The target is a SnoaL-like domain-containing protein: MTRTDLHSDALPSTVRGFLAAGTVHDADTASSFLTADVVVVDQDETFRGRDEVHAFLRDAGSEFEYTTEQTGARRVDDDHWVVTLRLEGTFPGGVAELDYRFTLRAGLIAELVIANHEA

The starting binder is an antibody Fv: VH: EVQLVESGGGLVQPGGSLRLSCAASGFSIRFAVIHWVRQAPGKGLEWVASIAHFMSLYSYADSVKGRFTISADTSKNTAYLQMNSLRAEDTAVYYCARQVKVKDENGNSYLMVEYWGQGTLVTVSS VL: DIQMTQSPSSLSASVGDRVTITCRASQSTDNGLAWYQQKPGKAPKLLIYSDDTLQSGVPSRFSGSRSGTDFTLTISSLQPEDFATYYCQQTDRSGILTFGQGTKVEIK

Co-folded model of the target and the binder:
Amino acid sequence: MTRTDLHSDALPSTVRGFLAAGTVHDADTASSFLTADVVVVDQDETFRGRDEVHAFLRDAGSEFEYTTEQTGARRVDDDHWVVTLRLEGTFPGGVAELDYRFTLRAGLIAELVIANHEA
Amino acid sequence: EVQLVESGGGLVQPGGSLRLSCAASGFSIRFAVIHWVRQAPGKGLEWVASIAHFMSLYSYADSVKGRFTISADTSKNTAYLQMNSLRAEDTAVYYCARQVKVKDENGNSYLMVEYWGQGTLVTVSS
Amino acid sequence: DIQMTQSPSSLSASVGDRVTITCRASQSTDNGLAWYQQKPGKAPKLLIYSDDTLQSGVPSRFSGSRSGTDFTLTISSLQPEDFATYYCQQTDRSGILTFGQGTKVEIK
């Protein structure tokens, strides 16, 4: 299947800011891009509201070293974006590719679904 | 205080199955990296399997691939090692261990396997 | 895959002796090498991580060093509680733990 991938500069500033804060594990800054009622779905677990999501952002990946490379991005529409990240690090398997599926509302992240990338 | 407590070991015949548990306290396994490491009687330490639950990532030593399955239940804060098709050479004390990351005063990060349970004995014997 | 050869496999020593244990690795990682102490019937205890950094609570008579892919654990003055088996360990790029075969330090 062929789809158009986007350069990272084409992403909404909210999405870019959220991802940049995540790269340095700045959960406070990352949380500033979220709606009050944000929902994050990570694999099979759901985190609701800023307090639960803040704890997720603080703790996820905190116990290993890794690098992050954006390997894809696509726009579904102005409020729905998918960013593919390649992680390499000291976790089981050493390499992971993840899709970050963003739903925006009024320029803030209202939902983020994180799952393994399926090519 | 971080603690890991293994359970579920015992005597089992070759070809049998056991499930080991690693009950964690003082931290959440949701975001942890947990390892299983075994030690046959009188022998050294051998890595068996690892899990990063929040990423759904798992790895196994070649000696156990296809026979062992590592998993976690975050509601019970417990990791598991399902051991099938057991062999005499699987006889060992099984430890679970937690990997942590620390930073030094210069901001450098280091990984270490700091916390270990006391182990549970699995004996595979006719 | 990291391969590690630990030597000697055993040694006998007296209280007060300087003890040196060597671990040779096929490669080294940026995370470095760890040393563990294990007493009979007990879980391994982390002594040193990142080649030469002492874990909190570990006596200063323990030290680690590195030259290329050769790593050394030194006990400057052996104490009665130091009779144990020692393991080196590295974590590779895919998160696999690799241990040396162990060195048993016995009372002479």
């Amino acid at each position: 299947m062929t789809r158009t991938d986007l350069h990272s500069d084409a992403l909404p500033s909210t999405v870019r800011g959220f991802l940049a804060a995540g790269t340095v594990h700045d959960a406070d800054t990352a949380s500033s891009f979220l709606t009050a009622d944000v929902v994050v779905v990570d694999q099979d677990e759901t985190f609701r509201g800023r307090d639960e999501v803040h704890a997720f952002l603080r703790d996820a990946g905190s116990e290993f070293e890794y690098t992050t490379e954006q390997t894809g991005a696509r726009r579904v529409d102005d409020d729905h974006w998918v960013v593919t990240l390649r992680l390499e690090g000291t976790f089981p398997g050493g390499v992971a590719e993840l899709d970050y599926r963003f739903t925006l509302r009024a320029g803030l992240i209202a939902e983020l679904v994180i799952a393994n990338h399926e090519a | 205080e971080v603690q890991l407590v293994e359970s579920g070991g015992g005597l089992v015949q070759p070809g049998g199955s056991l499930r080991l548990s690693c009950a964690a306290s003082g931290f959440s396994i949701r975001f942890a990296v947990i390892h299983w490491v075994r030690q046959a009687p009188g022998k050294g330490l051998e890595w068996v399997a690892s899990i990063a639950h929040f990423m759904s990532l798992y790895s196994y030593a070649d000696s156990v691939k296809g026979r062992f399955t590592i998993s976690a239940d975050t509601s019970k804060n417990t990791a598991y090692l399902q051991m099938n098709s057991l062999r005499a050479e699987d006889t060992a004390v099984y430890y679970c261990a937690r990997q942590v990351k620390v930073k030094d005063e210069n901001g450098n990060s280091y990984l270490m396997v700091e916390y270990w349970g006391q182990g549970t004995l699995v004996t595979v014997s006719s | 895959d990291i391969q590690m050869t630990q030597s000697p496999s055993s040694l006998s020593a007296s209280v007060g002796d300087r003890v040196t244990i060597t671990c040779r690795a096929s490669q080294s990682t940026d995370n470095g090498l760890a040393w563990y102490q294990q007493k009979p019937g007990k879980a391994p205890k982390l002594l040193i991580y990142s080649d030469d950094t002492l874990q909190s609570g570990v006596p200063s008579r323990f030290s680690g060093s590195r030259s290329g892919t050769d790593f050394t654990l030194t006990i400057s003055s052996l104490q009665p509680e130091d009779f144990a088996t020692y393991y080196c360990q590295q974590t590779d790029r895919s998160g696999i733990l690799t241990f040396g075969q162990g060195t048993k330090v016995e009372i002479k």

The site spans a helix carrying Phe56 and Asp59, the loop from Ala60 to Glu65, a second loop from Thr90 to Gly94, and nearby strand residues such as Glu45 and Phe47. It mixes hydrophobic side chains with acidic ones.

Every structure and binding effect described here is a computational prediction, not a measurement. Numbering runs sequentially along each chain. Binder residues are marked VH or VL, and unmarked residues belong to the target. Each mutant is built on the baseline, the best design so far, and compared with it.

## VL position 94

VL Ser94, in CDR-L3, makes a backbone-to-backbone hydrogen bond with Gly93. Where does VL S94R land relative to the baseline?

On par, by prediction, so it is not kept. The arginine preserves the bond and lies against Gly93 and Gly94. A main-chain bond can survive a side-chain swap, and the extra contact seems to add little.

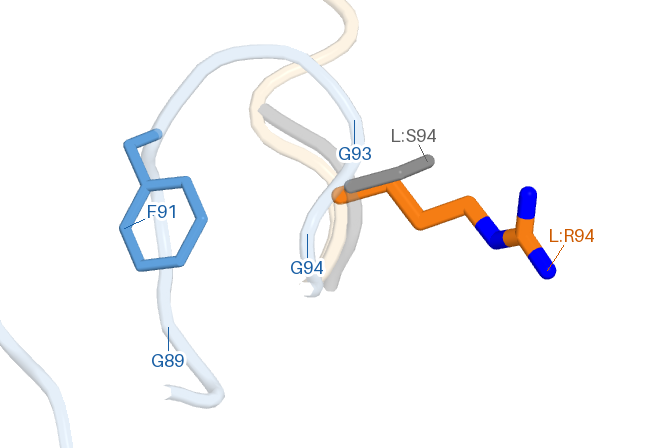
VL S94R near target Gly93 and Gly94, with the old side chain gray, the new one orange and target residues blue. The close-ups each come from a single predicted structure, whose polar contacts are dashed; the text follows the consensus of the predictions, so the two can differ.

## VH positions 50, 57 and 111

VH Ser50 touches Pro92, VH Leu57 touches Phe91, and VH Leu111 rests on Phe64, Glu65 and Thr90. Does VH S50N+L57W+L111Y show enhanced predicted affinity?

No, it is greatly diminished. The mutant has no reliable modelled pose, so its contacts cannot be read. All three side chains grow, which may crowd the two target loops.

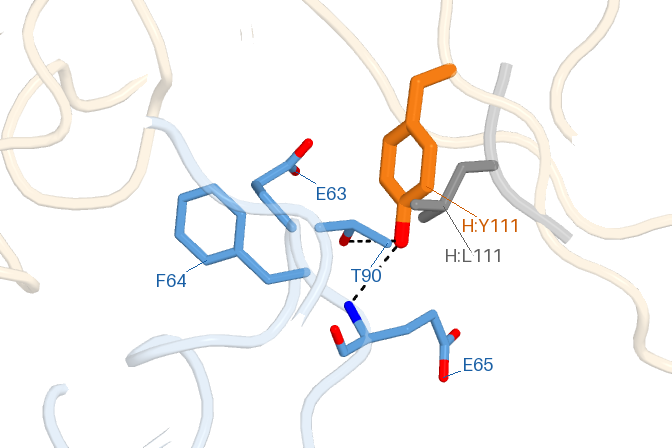
VH L111Y with target Glu63, Phe64, Glu65 and Thr90.

## VH position 109

VH Ser109, in CDR-H3, touches Glu65 and hydrogen-bonds to it. Is VH S109A good or bad for predicted binding?

Neither, and the baseline stands. Alanine loses the hydrogen bond but still touches Glu65, suggesting that the hydroxyl contributes little.

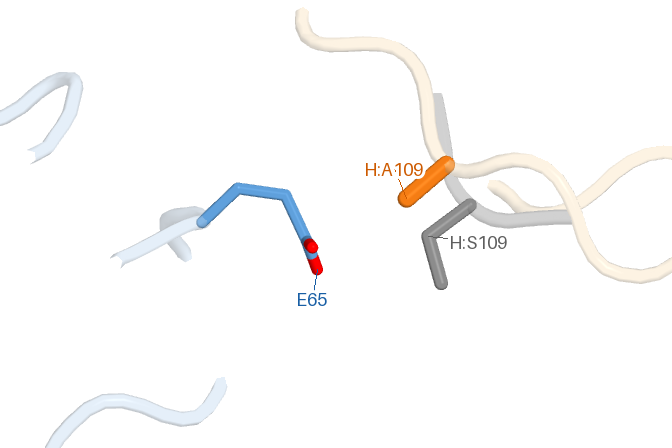
VH S109A beside target Glu65.

## VH 30 and 58, VL 94

VH Arg30 lies on Phe47 and forms a salt bridge with Glu45. VH Tyr58 grazes Pro92, and VL Ser94 bonds to Gly93. Is VH R30W+Y58V + VL S94D predicted to bind more tightly or more loosely?

Far more loosely. Tryptophan touches Asp42, Glu45 and Phe47 but cannot form the salt bridge, while the other two positions keep their contacts. Removing a positive charge and adding a negative one probably suits this acidic site poorly, though no change is tested alone.

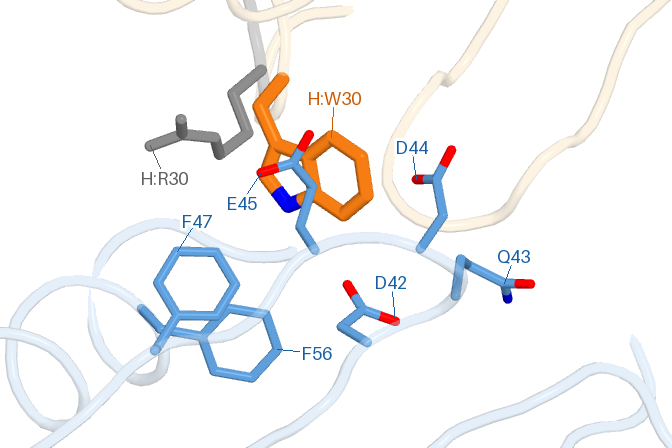
VH R30W near target Asp42, Glu45 and Phe47.

## VH position 109 again

VH Ser109 still hydrogen-bonds to Glu65. Is VH S109R predicted to be a stronger binder, a weaker binder, or no different?

No different, so serine stays. Arginine forms a salt bridge with Glu65, but VH Lys101 already pairs with that glutamate, and a second positive partner may offer little.

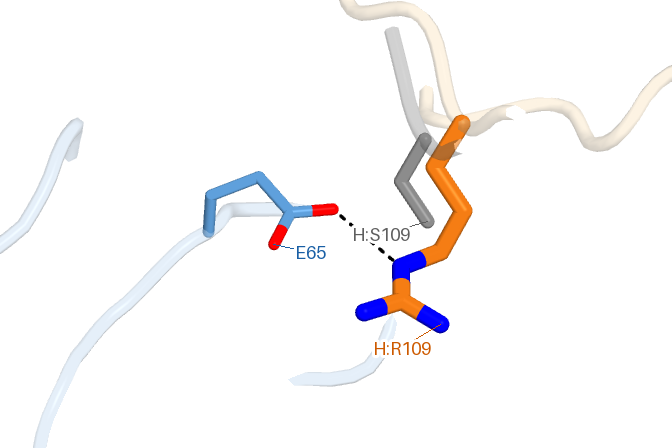
VH S109R beside target Glu65.

## VH positions 31, 100 and 101

VH Phe31 sits against Phe47, Phe56, Asp59 and Ala60. VH Val100 brushes Glu63, while VH Lys101 bonds to Glu63 through its backbone and pairs with Glu65. Where does VH F31Y+V100H+K101N land?

Level with the baseline in the prediction, and it is set aside. Tyrosine keeps the helix contacts but leaves Phe47. Histidine hydrogen-bonds to Glu63, and asparagine replaces the Glu65 salt bridge with a hydrogen bond. Gains and losses may cancel.

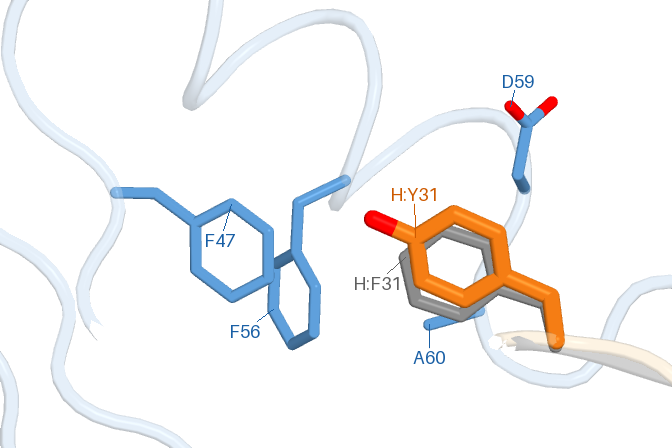
VH F31Y with target Phe47, Phe56, Asp59 and Ala60.

## VL position 95

VL Gly95 lies just within reach of Thr90 and Phe91. Does VL G95Y enhance predicted affinity?

No, it diminishes it. The ring meets Gly89, Thr90, Phe91 and Gly94, but VH Gln99 loses its bond to the Glu63 backbone, VH Leu111 leaves Phe64 and VH Phe31 leaves Phe47. So large a residue probably shifts the heavy chain's fit.

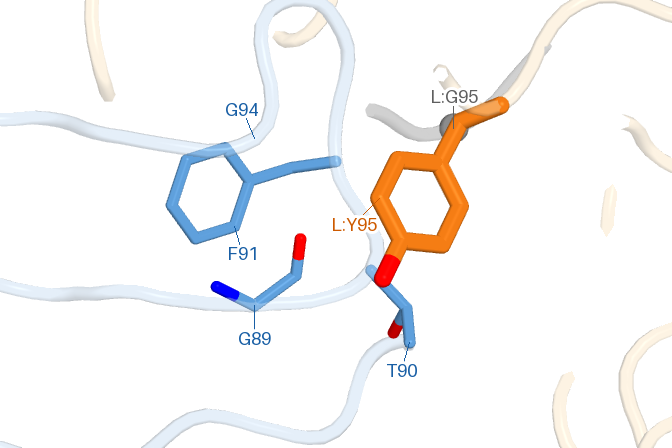
VL G95Y with target Gly89, Thr90, Phe91 and Gly94.

## VH positions 31, 54 and 55

VH Phe31 contacts the helix and Phe47. In CDR-H2, VH Phe54 covers Ala60, Gly61 and Phe64, and VH Met55 touches Phe64 and Phe91. Is VH F31Y+F54V+M55L good or bad for predicted binding?

Very good, and it becomes the baseline. Tyrosine stays on the helix, valine keeps Ala60 and Phe64, and leucine keeps both phenylalanines. VH Leu57 also reaches Ala96. Compact, branched side chains may seat CDR-H2 better. F31Y appeared earlier without a net gain, which hints at the other two changes but isolates neither.

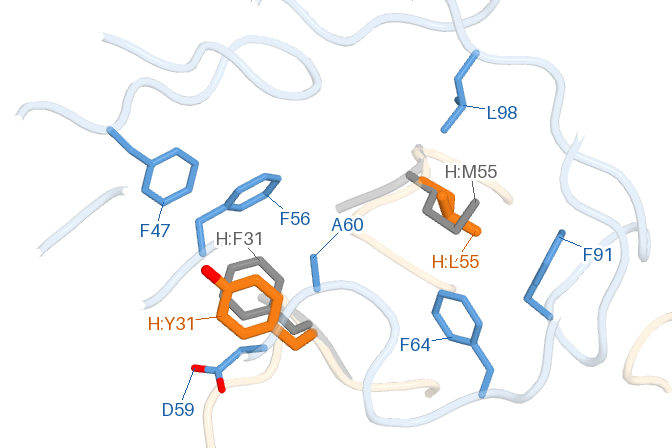
VH F31Y+M55L with target Phe56, Asp59, Ala60, Phe64 and Phe91.

## VH 31 and 50, VL 94

VH Tyr31 rests on Phe56, Asp59 and Ala60, VH Ser50 on Pro92, and VL Ser94 bonds to Gly93. Should we expect VH Y31M+S50T + VL S94A to bind more tightly or more loosely?

More loosely, by prediction. Methionine and threonine keep the same partners, but the Gly93 bond disappears, as does the backbone bond from VH Lys101 to Glu63. Alanine has the same main-chain atoms as serine, so these losses suggest a shifted pose.

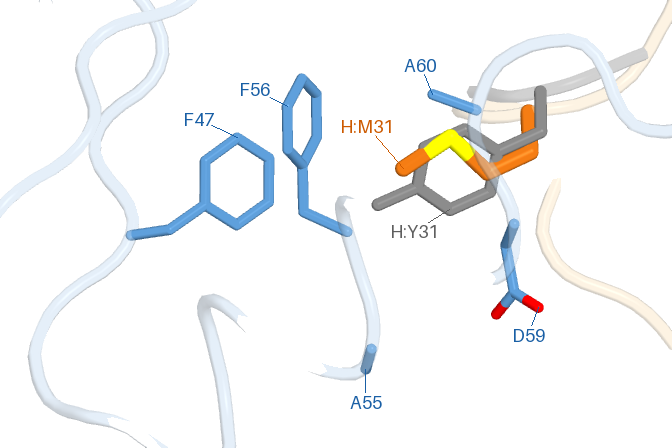
VH Y31M near target Phe56, Asp59 and Ala60.

## VH positions 50, 57 and 98

VH Ser50 touches Pro92, VH Leu57 touches Phe91 and Ala96, and VH Arg98 forms a salt bridge with Glu63. Which bin fits VH S50K+L57V+R98K: stronger, weaker or unchanged?

Predicted to be much weaker, with no trustworthy pose. A long, charged lysine may not fit beside Pro92. Both mutants without a dependable pose alter VH positions 50 and 57, so either position could be responsible.

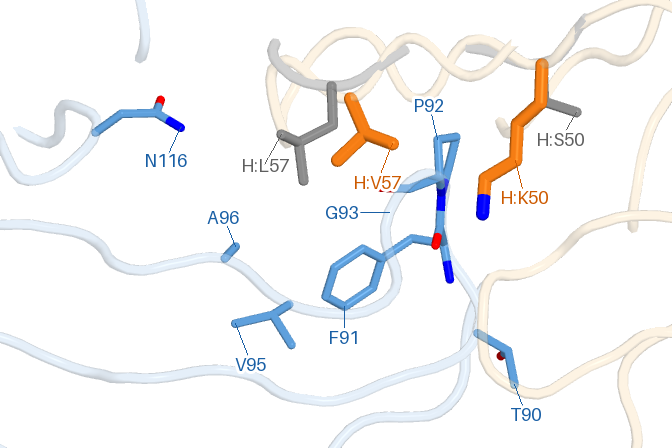
VH L57V+S50K, laid onto the earlier design's pose, near target Phe91, Pro92 and Ala96.

## VH 31 and 55, VL 95

VH Tyr31 lies on the helix, VH Leu55 meets Phe64 and Phe91, and VL Gly95 skims Phe91. Where does VH Y31N+L55F + VL G95L land?

Below the baseline in predicted binding. Asparagine retains only Asp59. The new phenylalanine keeps Phe64 but trades Phe91 for Leu87 and Leu98, and the new leucine touches Thr90, Phe91 and Pro92. Reduced helix coverage and added bulk are both plausible costs.

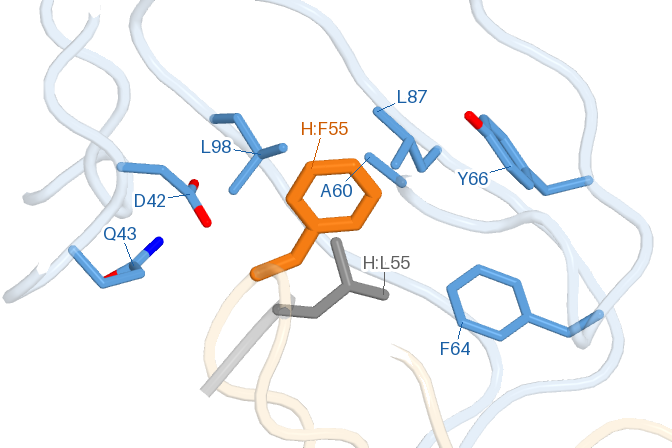
VH L55F with target Phe64, Leu87 and Leu98.

## VH 57, VL 93 and 94

VH Leu57 contacts Phe91 and Ala96, VL Arg93 brushes Gly89, Thr90 and Gly94, and VL Ser94 bonds to Gly93. Does VH L57I + VL R93K+S94T enhance predicted affinity?

No, it is comparable, and the baseline holds. Isoleucine adds Pro92, lysine stays peripheral and threonine keeps the backbone bond. These conservative changes seem to preserve the fit.

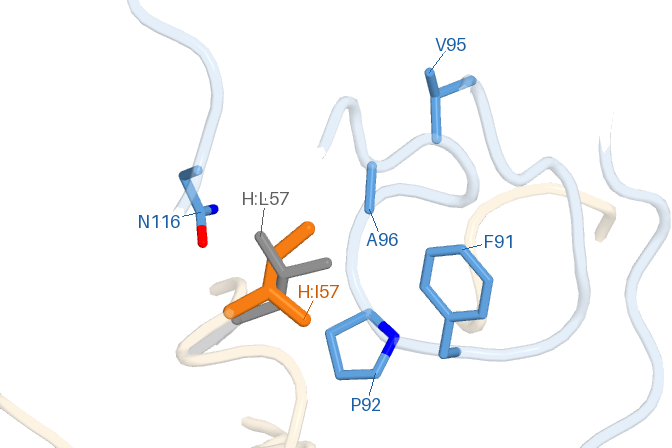
VH L57I with target Phe91, Pro92 and Ala96.

## VH position 56

VH Ser56 touches Gln43 and hydrogen-bonds to it. Is VH S56G good or bad for predicted binding?

Good, and it is carried forward. Glycine gives up that bond, but the backbone of neighbouring VH Leu55 gains one to Asn116, and framework VH Thr74 settles against Glu45. Glycine's small size and flexibility probably let CDR-H2 sit more favorably.

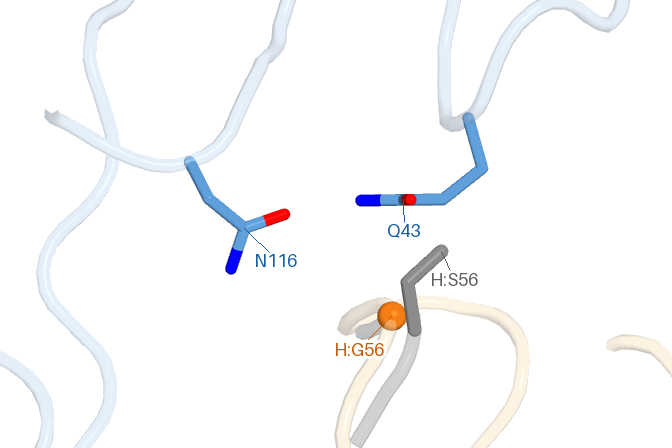
VH S56G near target Gln43 and Asn116.

## VH position 54

VH Val54 rests on Ala60 and Phe64. Is VH V54D predicted to bind more tightly or more loosely?

More loosely. Aspartate loses Phe64 and sits close to Asp42, and VH His53 loses a hydrogen bond to Glu45. Charge repulsion and lost hydrophobic contact likely outweigh a new salt bridge between VH Arg30 and Asp42.

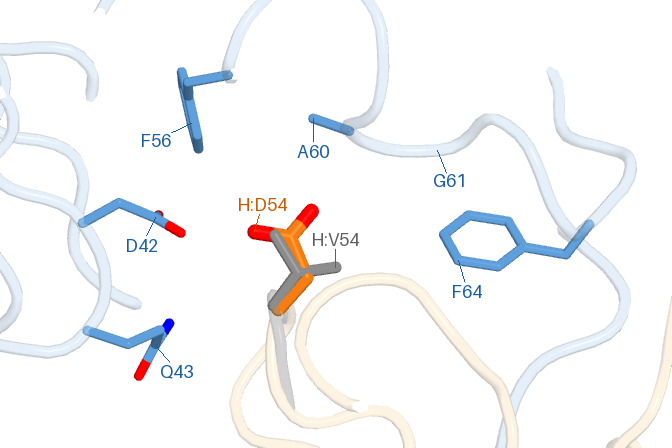
VH V54D near target Asp42, Ala60 and Phe64.

## VH 109 and 111, VL 95

VH Ser109 bonds to Glu65, VH Leu111 now touches Thr90 alone, and VL Gly95 grazes Phe91. Is VH S109V+L111Q + VL G95A stronger, weaker or unchanged?

Stronger, by prediction, making it the new baseline. Valine lies against Glu65, glutamine hydrogen-bonds to Thr90, and alanine meets Phe91 and Pro92, although VH Lys101 lets go of Glu63. The new bond and a methyl group small enough to fit are likely contributors, but their shares are unknown.

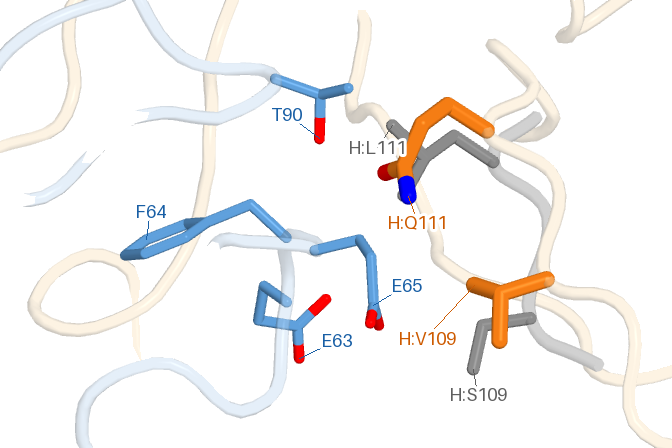
VH L111Q+S109V near target Glu65 and Thr90.

## VH positions 51, 52 and 54

VH Ile51 skims Pro92, VH Ala52 sits against it, and VH Val54 touches Ala60 and Phe64. Where does VH I51M+A52V+V54Y land?

Below the baseline, as modelled. Methionine stays marginal, the new valine adds Phe64, and tyrosine bonds to the Gly61 backbone, while VH Lys101 loses its bond to the Phe64 backbone. Extra contacts do not ensure a gain, and this bulk may crowd the loop.

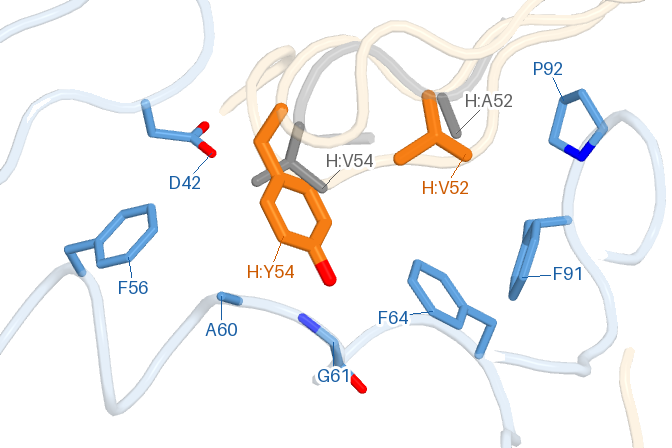
VH V54Y+A52V with target Ala60, Gly61, Phe64 and Pro92.

## VH positions 55, 58 and 98

VH Leu55 contacts Phe64, Phe91 and Ala96 and bonds to Asn116. VH Tyr58 brushes Pro92, and VH Arg98 pairs with Glu63. Does VH L55Q+Y58F+R98H enhance predicted affinity?

No, it falls sharply. Glutamine keeps Phe64 but loses the other partners, its backbone bonding to Gln43 instead. Phenylalanine stays peripheral, and histidine reduces the salt bridge to a hydrogen bond. VH Val54 also leaves Ala60 and Phe64. A polar residue in the hydrophobic patch and a lost charge pair probably both hurt.

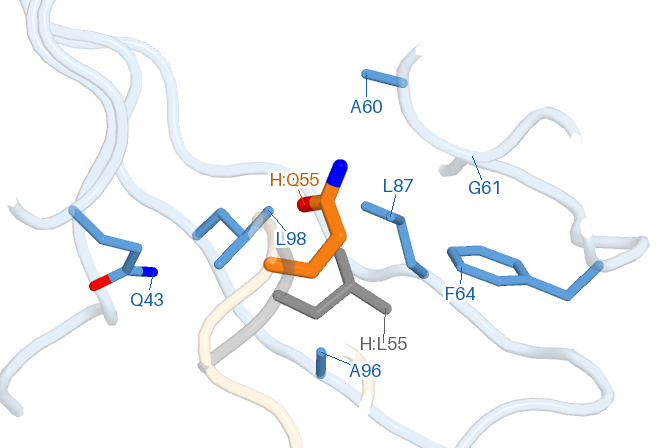
VH L55Q near target Gln43, Phe64 and Ala96.

## What the target wants

The best design carries VH F31Y+F54V+M55L+S56G+S109V+L111Q + VL G95A. It is predicted to bind far better than the start, with a confidently modelled interface.

Its sequence is: VH: EVQLVESGGGLVQPGGSLRLSCAASGFSIRYAVIHWVRQAPGKGLEWVASIAHVLGLYSYADSVKGRFTISADTSKNTAYLQMNSLRAEDTAVYYCARQVKVKDENGNVYQMVEYWGQGTLVTVSS VL: DIQMTQSPSSLSASVGDRVTITCRASQSTDNGLAWYQQKPGKAPKLLIYSDDTLQSGVPSRFSGSRSGTDFTLTISSLQPEDFATYYCQQTDRSAILTFGQGTKVEIK

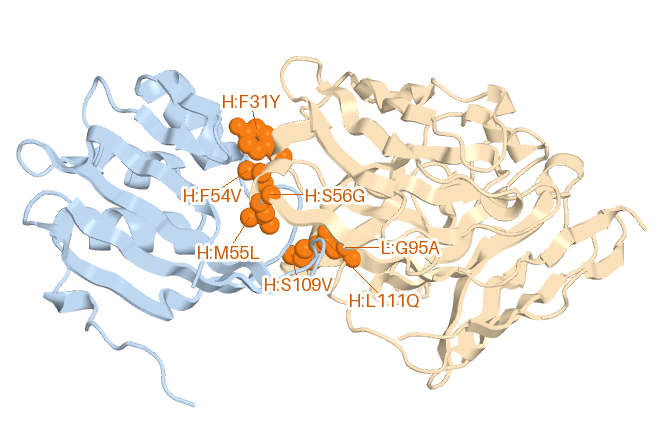
The final complex, with the target pale blue, the binder pale orange and side chains that differ from the start as orange spheres.

The predictions favor a compact hydrophobic CDR-H2 against Phe64, Phe91 and Ala96: valine at VH 54, leucine at VH 55, and leucine or isoleucine at VH 57, with glycine at VH 56. They favor small residues beside Pro92, at VH 50, VH 52 and VL 95, and an aromatic ring on the helix at VH 31.

Around that core, the favored design pairs VH Arg30 with Glu45, VH Arg98 with Glu63 and VH Lys101 with Glu65. VH Gln111 hydrogen-bonds to Thr90, and the backbone of VL 94 bonds to Gly93. VH 109 tolerates varied side chains.

The predictions argue most directly against aspartate at VH 54 and tyrosine at VL 95. Mutants with several changes also caution against adding bulk beside Pro92, making VH 55 polar, or giving up the arginine salt bridges.